Engineer: The target is an iron-containing redox enzyme family protein from a Planctomycetota bacterium: MGVTASQIYNRSELTNADTILNQHFLKTLEDEARRHEVFDHPFLIRLSKGVFSEKGVRFAFIQFSKHVRIFTSCLSHLIGMAPDIRDRVVLFDNLNEELGGGQLSHSHYMLYLRMMGSMGISNEEIERTPMLTSMELLNDGLRQAVQRSFTSGLSWLGIGGELTIPNNFPYLAQGLRRTFAQLDMGFFEHHGEVDQGHSDDSNLLLAMQIKEHADRTLIRSEVLKSLFLRAAVWKEIDENAARM

The starting binder is a nanobody, numbered sequentially along its chain: QVQLVESGGGLVQAGGSLRLSCAASGRTLSTYTMGWFRQAQGKEREFVATIRAKSGSTYYTNSVKGRFTISRDDATNTVYLQMNSLKPEDTAIYYCAAGFQPATTRRFDPDLAEYWGQGTQVTVSS

The predicted pose of the binder on its target:
Amino acid sequence: MGVTASQIYNRSELTNADTILNQHFLKTLEDEARRHEVFDHPFLIRLSKGVFSEKGVRFAFIQFSKHVRIFTSCLSHLIGMAPDIRDRVVLFDNLNEELGGGQLSHSHYMLYLRMMGSMGISNEEIERTPMLTSMELLNDGLRQAVQRSFTSGLSWLGIGGELTIPNNFPYLAQGLRRTFAQLDMGFFEHHGEVDQGHSDDSNLLLAMQIKEHADRTLIRSEVLKSLFLRAAVWKEIDENAARM
Amino acid sequence: QVQLVESGGGLVQAGGSLRLSCAASGRTLSTYTMGWFRQAQGKEREFVATIRAKSGSTYYTNSVKGRFTISRDDATNTVYLQMNSLKPEDTAIYYCAAGFQPATTRRFDPDLAEYWGQGTQVTVSS
């Protein structure tokens, strides 16, 4: 277990009136985000009901791998953008867990690749399968957001990204179980019901970055851009998988 | 190779109590959302109660609120349903379920259940 934002910031910082109001704003934004279609996207629901062919499901998970594989590099860049050593410590805890605590075979991406191998999908097949346009746009958008600023990158990775995972992963896992008889499900079993703690940390770190009303407008805009692109990815995957 | 095995069902008089158990084997289900469902003769299976893994948050169908309590013991890989003030309309086969559930879902979605138990009969006589 790592250090949470509420543990590393002192009480006067946590109880500051502006910080409390900013956290309230971010909680309201979370509630708005949870109503976005990306959380229970029609593709995810259809996948969980088993409507796609085996080939279509393979394609969908190859595409999703293209996003999974860049996550730790984007998080690493975000850490480099952090304005405060305390922010770096909190975000490093997340990165360390994603990298398997230094054990490569326990990193989330290697767990994903092991799952793909159990589906009969080689690394070579993943590499030679082109990204869909929406996936390219999502990945480029995330890379640019983490380079643009700490606030923008954290908006994409937090409320605009990781917040969707506890909603999306149950559908993804069920779709695999309905399609394949035996799989290495370590990737999903490791995640289980995903911990809300990373979202709470992201919100506190974002609350510390809000200095004026324009910052709230920026954060909302960045969150909505990320959610829009994630929904576009699911839609394009659905359209392609359905033809397979 | 996960198995869910319910126990604790039986015949009880109205107003009485029963405690159902659902023991999981084959793997630890501490990260799974657990749920109870019931199916009365000639009716569709209905949601009864659910308990989330991390938060431990619970949700109940309206007809059992205040009478039934779901709980879990991750050390023994078991989920419980304490049923008090039982009524004849509680008569049903009770099923345990496990699965990952979307964070925004309050009820357990049976279409996302990975594992189901075999069921245990509860009969409440007047």

Where do they meet?

Analyst: On a mostly helical surface. The binder's CDR3 lies across target Pro166, Asn167, Pro170, Tyr171, Gln174 and Arg177, while CDR1 and CDR2 reach target Glu189 and Glu193. Every structure and binding effect here comes from computation, not experiment.

Engineer: After A53S in CDR2, does binding go down?

Analyst: No, it is predicted to stay level. Serine keeps alanine's backbone hydrogen bond to target Glu193 and adds another through its hydroxyl, which may merely replace a bond to water. The starting design remains the running best.

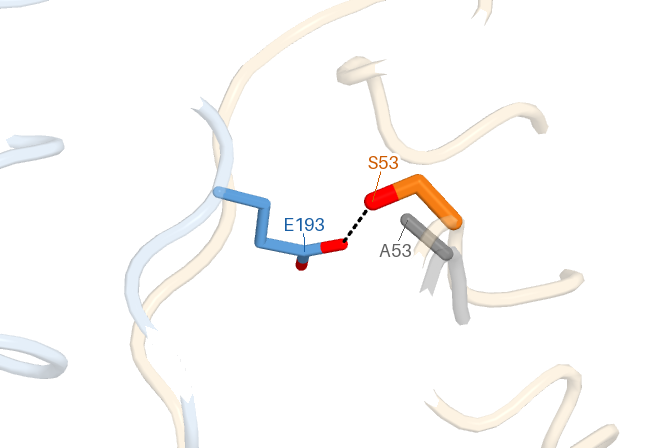
A53S beside target Glu193, with the old side chain gray, the new one orange and target residues blue. Each close-up shows one of several predicted models, with close polar atoms joined by dashes; the description keeps to bonds found in a majority of the models.

Engineer: Would a mutant combining R27N, L112Q and E114L bind better or worse than the running best?

Analyst: Worse, by prediction. In CDR1, Asn27 loses arginine's salt bridge to target Glu189. In CDR3, Leu112 rests against target Pro170, Tyr171 and Gln174, whereas polar glutamine only grazes Gln174. Leu114 trades glutamate's salt bridge with target Arg177 for packing on Ala173, Gln174 and Arg177. The blame cannot be divided, and all three are dropped.

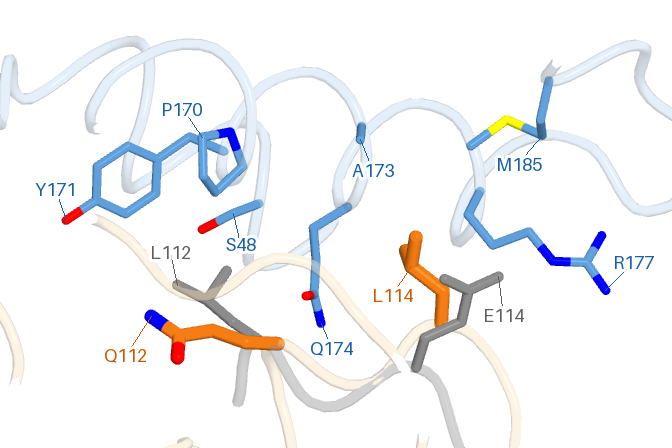
E114L and L112Q near target Pro170, Tyr171, Gln174 and Arg177.

Engineer: Could L112I boost affinity?

Analyst: No, it likely reduces the modelled binding. Isoleucine still meets target Tyr171 and Gln174 but loses Pro170. It is as hydrophobic as leucine but branches nearer the backbone, so shape seems to matter. Leucine stays.

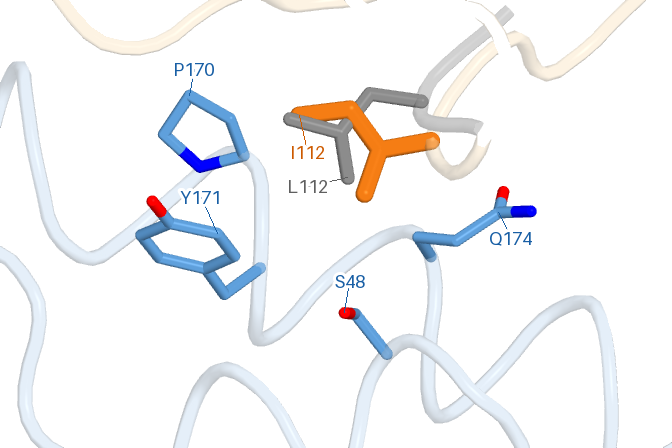
L112I with target Pro170, Tyr171 and Gln174.

Engineer: Would you expect E114W to loosen the binder's hold?

Analyst: No, it tightens the predicted hold. The salt bridge goes, but tryptophan lies against target Ala173, Arg177 and Met185, and its backbone hydrogen-bonds to Arg177. A broad ring covering this patch plausibly offers more than the charge pair. This becomes the running best.

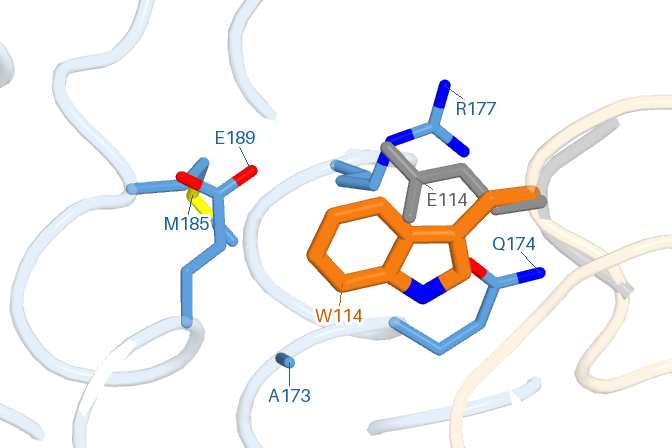
E114W among target Ala173, Arg177 and Met185.

Engineer: Any binding penalty from F100I, A103M and T104Y together in CDR3?

Analyst: Yes, a large predicted penalty. Ile100 keeps target Pro170 but swaps Phe188 and Glu189 for Gly192. Met103 reaches target Asp195 and Gln196, and Tyr104 hydrogen-bonds to Arg34 and Gln196. However, both lose the hydrogen bonds that alanine and threonine make to target Asn167. That may be the cost, though no substitution is isolated. None is kept.

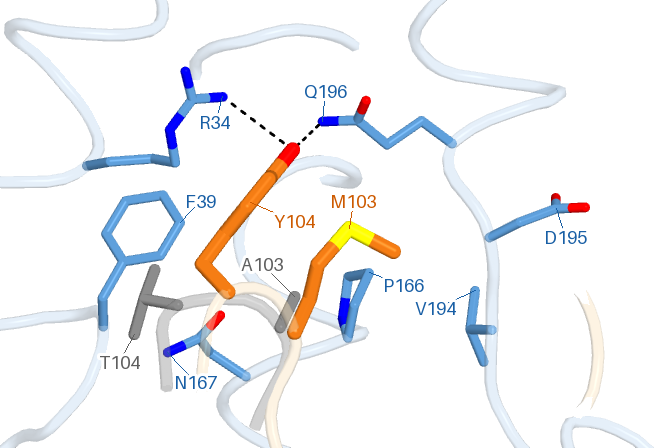
T104Y and A103M near target Arg34, Pro166, Asn167 and Gln196.

Engineer: With F100M and T105H, does binding go down?

Analyst: No, the prediction goes up. Flexible Met100 packs against target Phe169 and Pro170, where phenylalanine meets Pro170, Phe188 and Glu189. Thr105 has no lasting contact, while histidine reaches target Asp40 and hydrogen-bonds to it, a natural pairing with a carboxylate. Either could be responsible, and both join the running best.

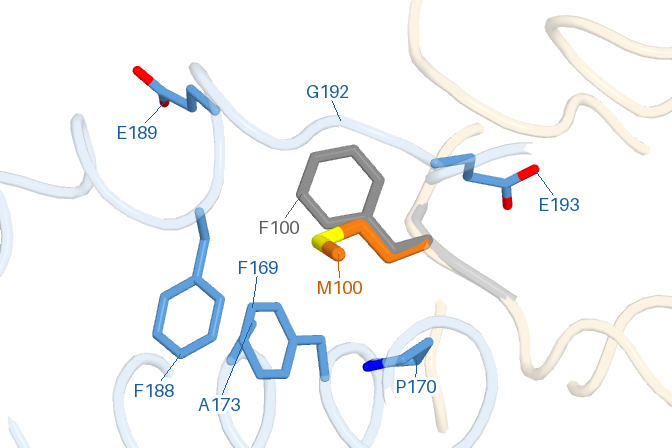
F100M with target Phe169, Pro170 and Phe188.

Engineer: Would the T31I mutant, in CDR1, bind better or worse?

Analyst: Neither; it is computed to be about the same. Threonine touches target Gly192 and shares a backbone hydrogen bond with Glu193. Isoleucine gives up both and leans on Glu189, apparently an even exchange. The running best is unchanged.

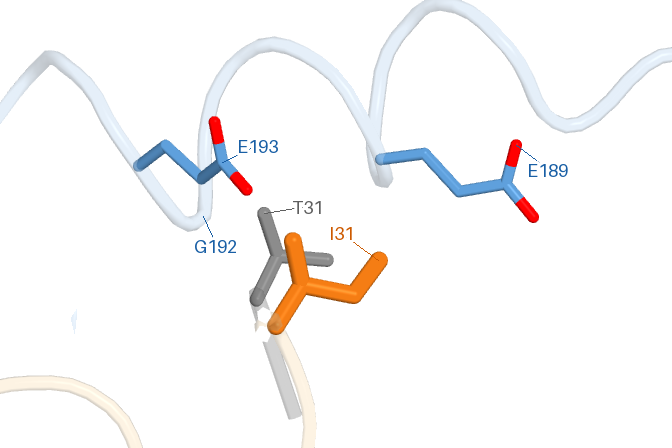
T31I near target Glu189, Gly192 and Glu193.

Engineer: Could L112E strengthen binding?

Analyst: No, predicted binding falls sharply. Leucine's packing on target Tyr171 and Gln174 dwindles to a brush with Gln174, and binder Met100, Thr104 and His105 also lose packing. A carboxylate is probably a poor match for a spot suited to hydrocarbon, so it is discarded.

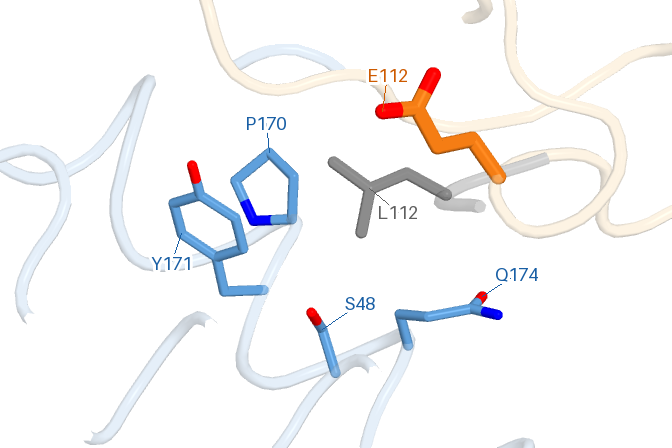
L112E beside target Tyr171 and Gln174.

Engineer: Would you expect R27K to loosen the hold?

Analyst: No, the modelled hold is essentially unchanged. Lysine preserves the salt bridge to target Glu189, suggesting either positive side chain serves. Arginine stays.

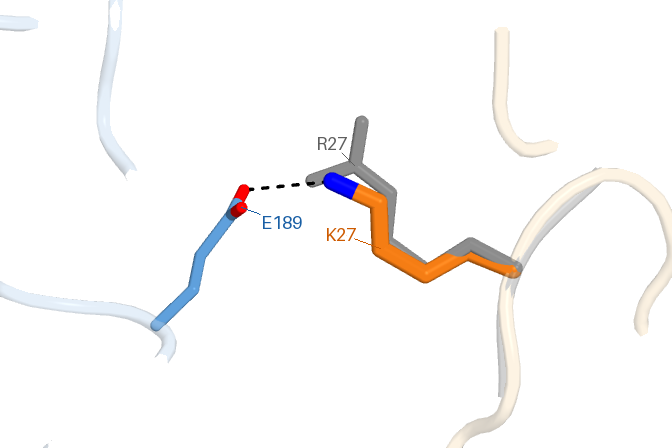
R27K opposite target Glu189.

Engineer: Any penalty from G99S with T104V in CDR3?

Analyst: Yes, a heavy one in the prediction. Valine retains threonine's packing on target Arg34 and Asn167 and the backbone bond to Asn167, but lacks the hydroxyl for the side-chain bond. Ser99 loses glycine's faint contact with target Glu193, and binder Thr31, Thr33 and Arg52 lose their bonds to that glutamate. The missing hydroxyl or a shifted loop could explain it. Neither substitution is kept.

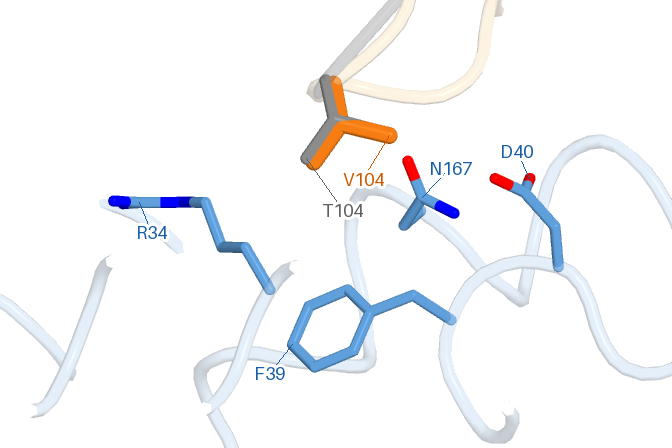
T104V with target Arg34 and Asn167.

Engineer: After T31I, Y32F and A53S together, does binding drop?

Analyst: No, it is predicted to rise, giving a new running best. Ile31 again leaves target Gly192 and Glu193 for Glu189, which binder Trp114 now also touches. Phe32 and Ser53 make no lasting contact, where tyrosine and alanine graze Glu189 and Glu193 respectively. These contacts don't clearly explain the gain. T31I and A53S are each neutral alone, but Y32F never appears alone, so credit belongs to the combination.

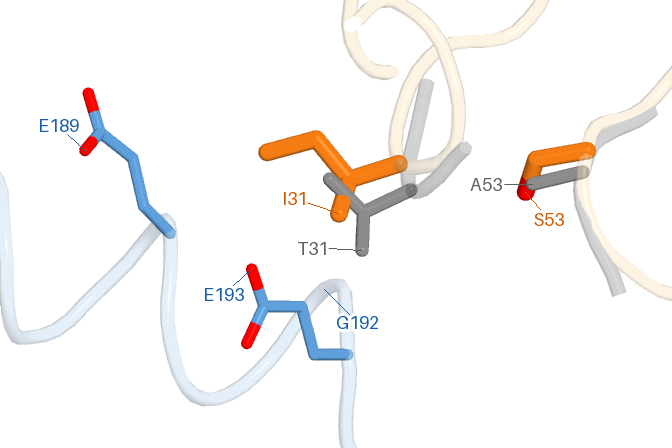
T31I and A53S near target Glu189, Gly192 and Glu193.

Engineer: Would the P102Y mutant, in CDR3, bind better or worse?

Analyst: Far worse than the running best, as modelled. Proline nestles against target Asn167, Pro170 and Tyr171. Tyrosine loses Pro170, and neighboring binder Ala103 loses its packing and backbone bond with target Pro166. The compact, rigid proline probably keeps this stretch seated, and it stays.

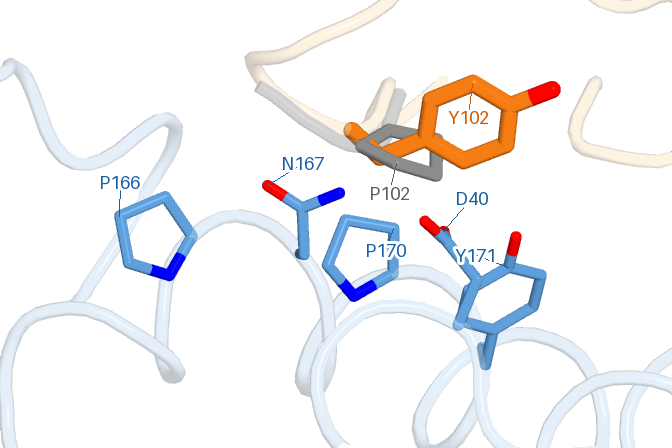
P102Y among target Pro166, Asn167, Pro170 and Tyr171.

Engineer: Could Y115W, at the end of CDR3, boost affinity?

Analyst: No, predicted binding stays about level. Both rings only skim target Arg177, so the larger one seems to have little to grip. Tyrosine is retained.

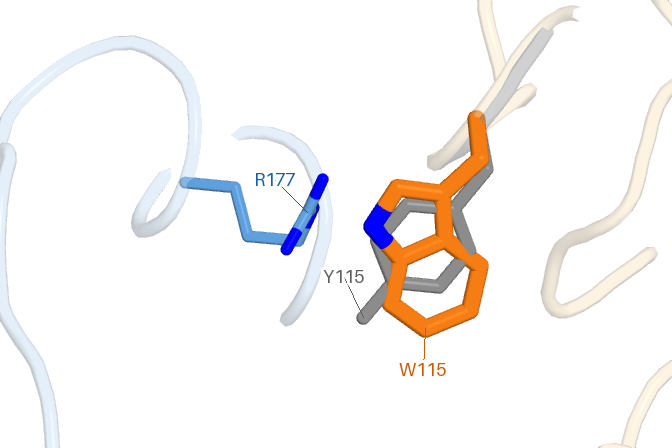
Y115W near target Arg177.

Engineer: Would you expect L112Y to loosen the hold?

Analyst: Yes, the computed hold loosens greatly. Tyrosine keeps target Tyr171 and Gln174 and adds packing and a hydrogen bond with Ser48. Yet binder Pro102, Thr104 and His105 lose contacts with target Asn167, Arg34 and Asp40 respectively. The bulkier ring may displace the loop, and leucine stays.

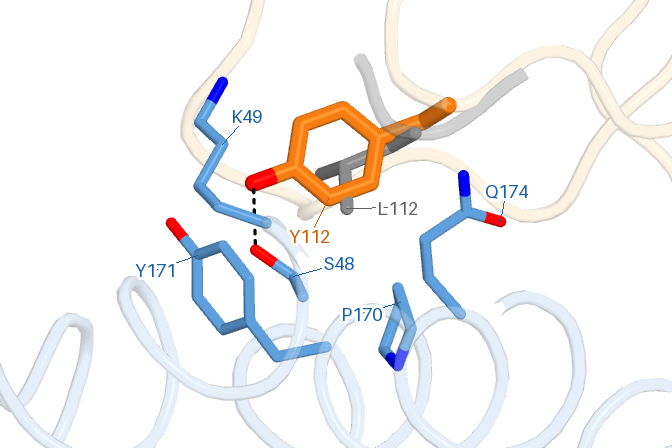
L112Y with target Ser48, Tyr171 and Gln174.

Engineer: Which design is best overall?

Analyst: The one carrying T31I, Y32F, A53S, F100M, T105H and E114W, predicted to bind far better than the start, with a confidently modelled interface: QVQLVESGGGLVQAGGSLRLSCAASGRTLSIFTMGWFRQAQGKEREFVATIRSKSGSTYYTNSVKGRFTISRDDATNTVYLQMNSLKPEDTAIYYCAAGMQPATHRRFDPDLAWYWGQGTQVTVSS

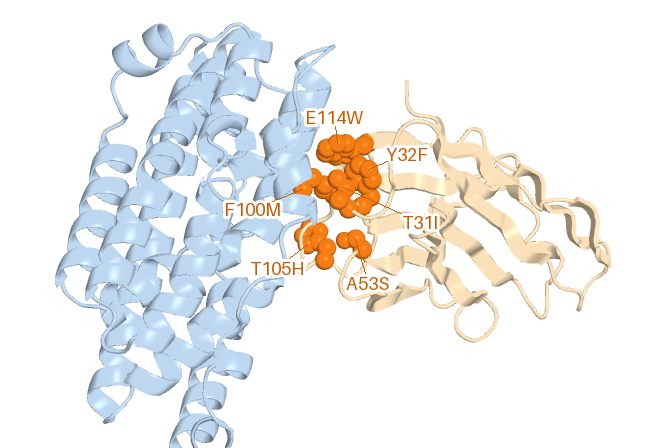
The final complex, with the target pale blue, the binder pale orange and side chains that differ from the start as orange spheres.

Engineer: So what does this target want from a binder?

Analyst: The predictions favor a closely fitted CDR3. That means binder Pro102 against target Asn167, Pro170 and Tyr171, with Ala103 and Thr104 hydrogen-bonding to Asn167. Binder position 112 prefers leucine against target Tyr171 and Gln174, and 114 a broad aromatic over target Arg177 and Met185. Binder Met100 on target Pro170 and His105 at target Asp40 are favored as a pair, and binder Ile31, Phe32 and Ser53 as a trio.

Every running best also keeps binder Asp111 paired with target Lys49, and a positive residue at 27 facing target Glu189. The predictions argue against a bulky ring at 102, against charged, beta-branched or aromatic replacements at 112, and against combinations that break the hydrogen bonds to target Asn167. An added contact seems worth little if the rest of the loop loses its fit.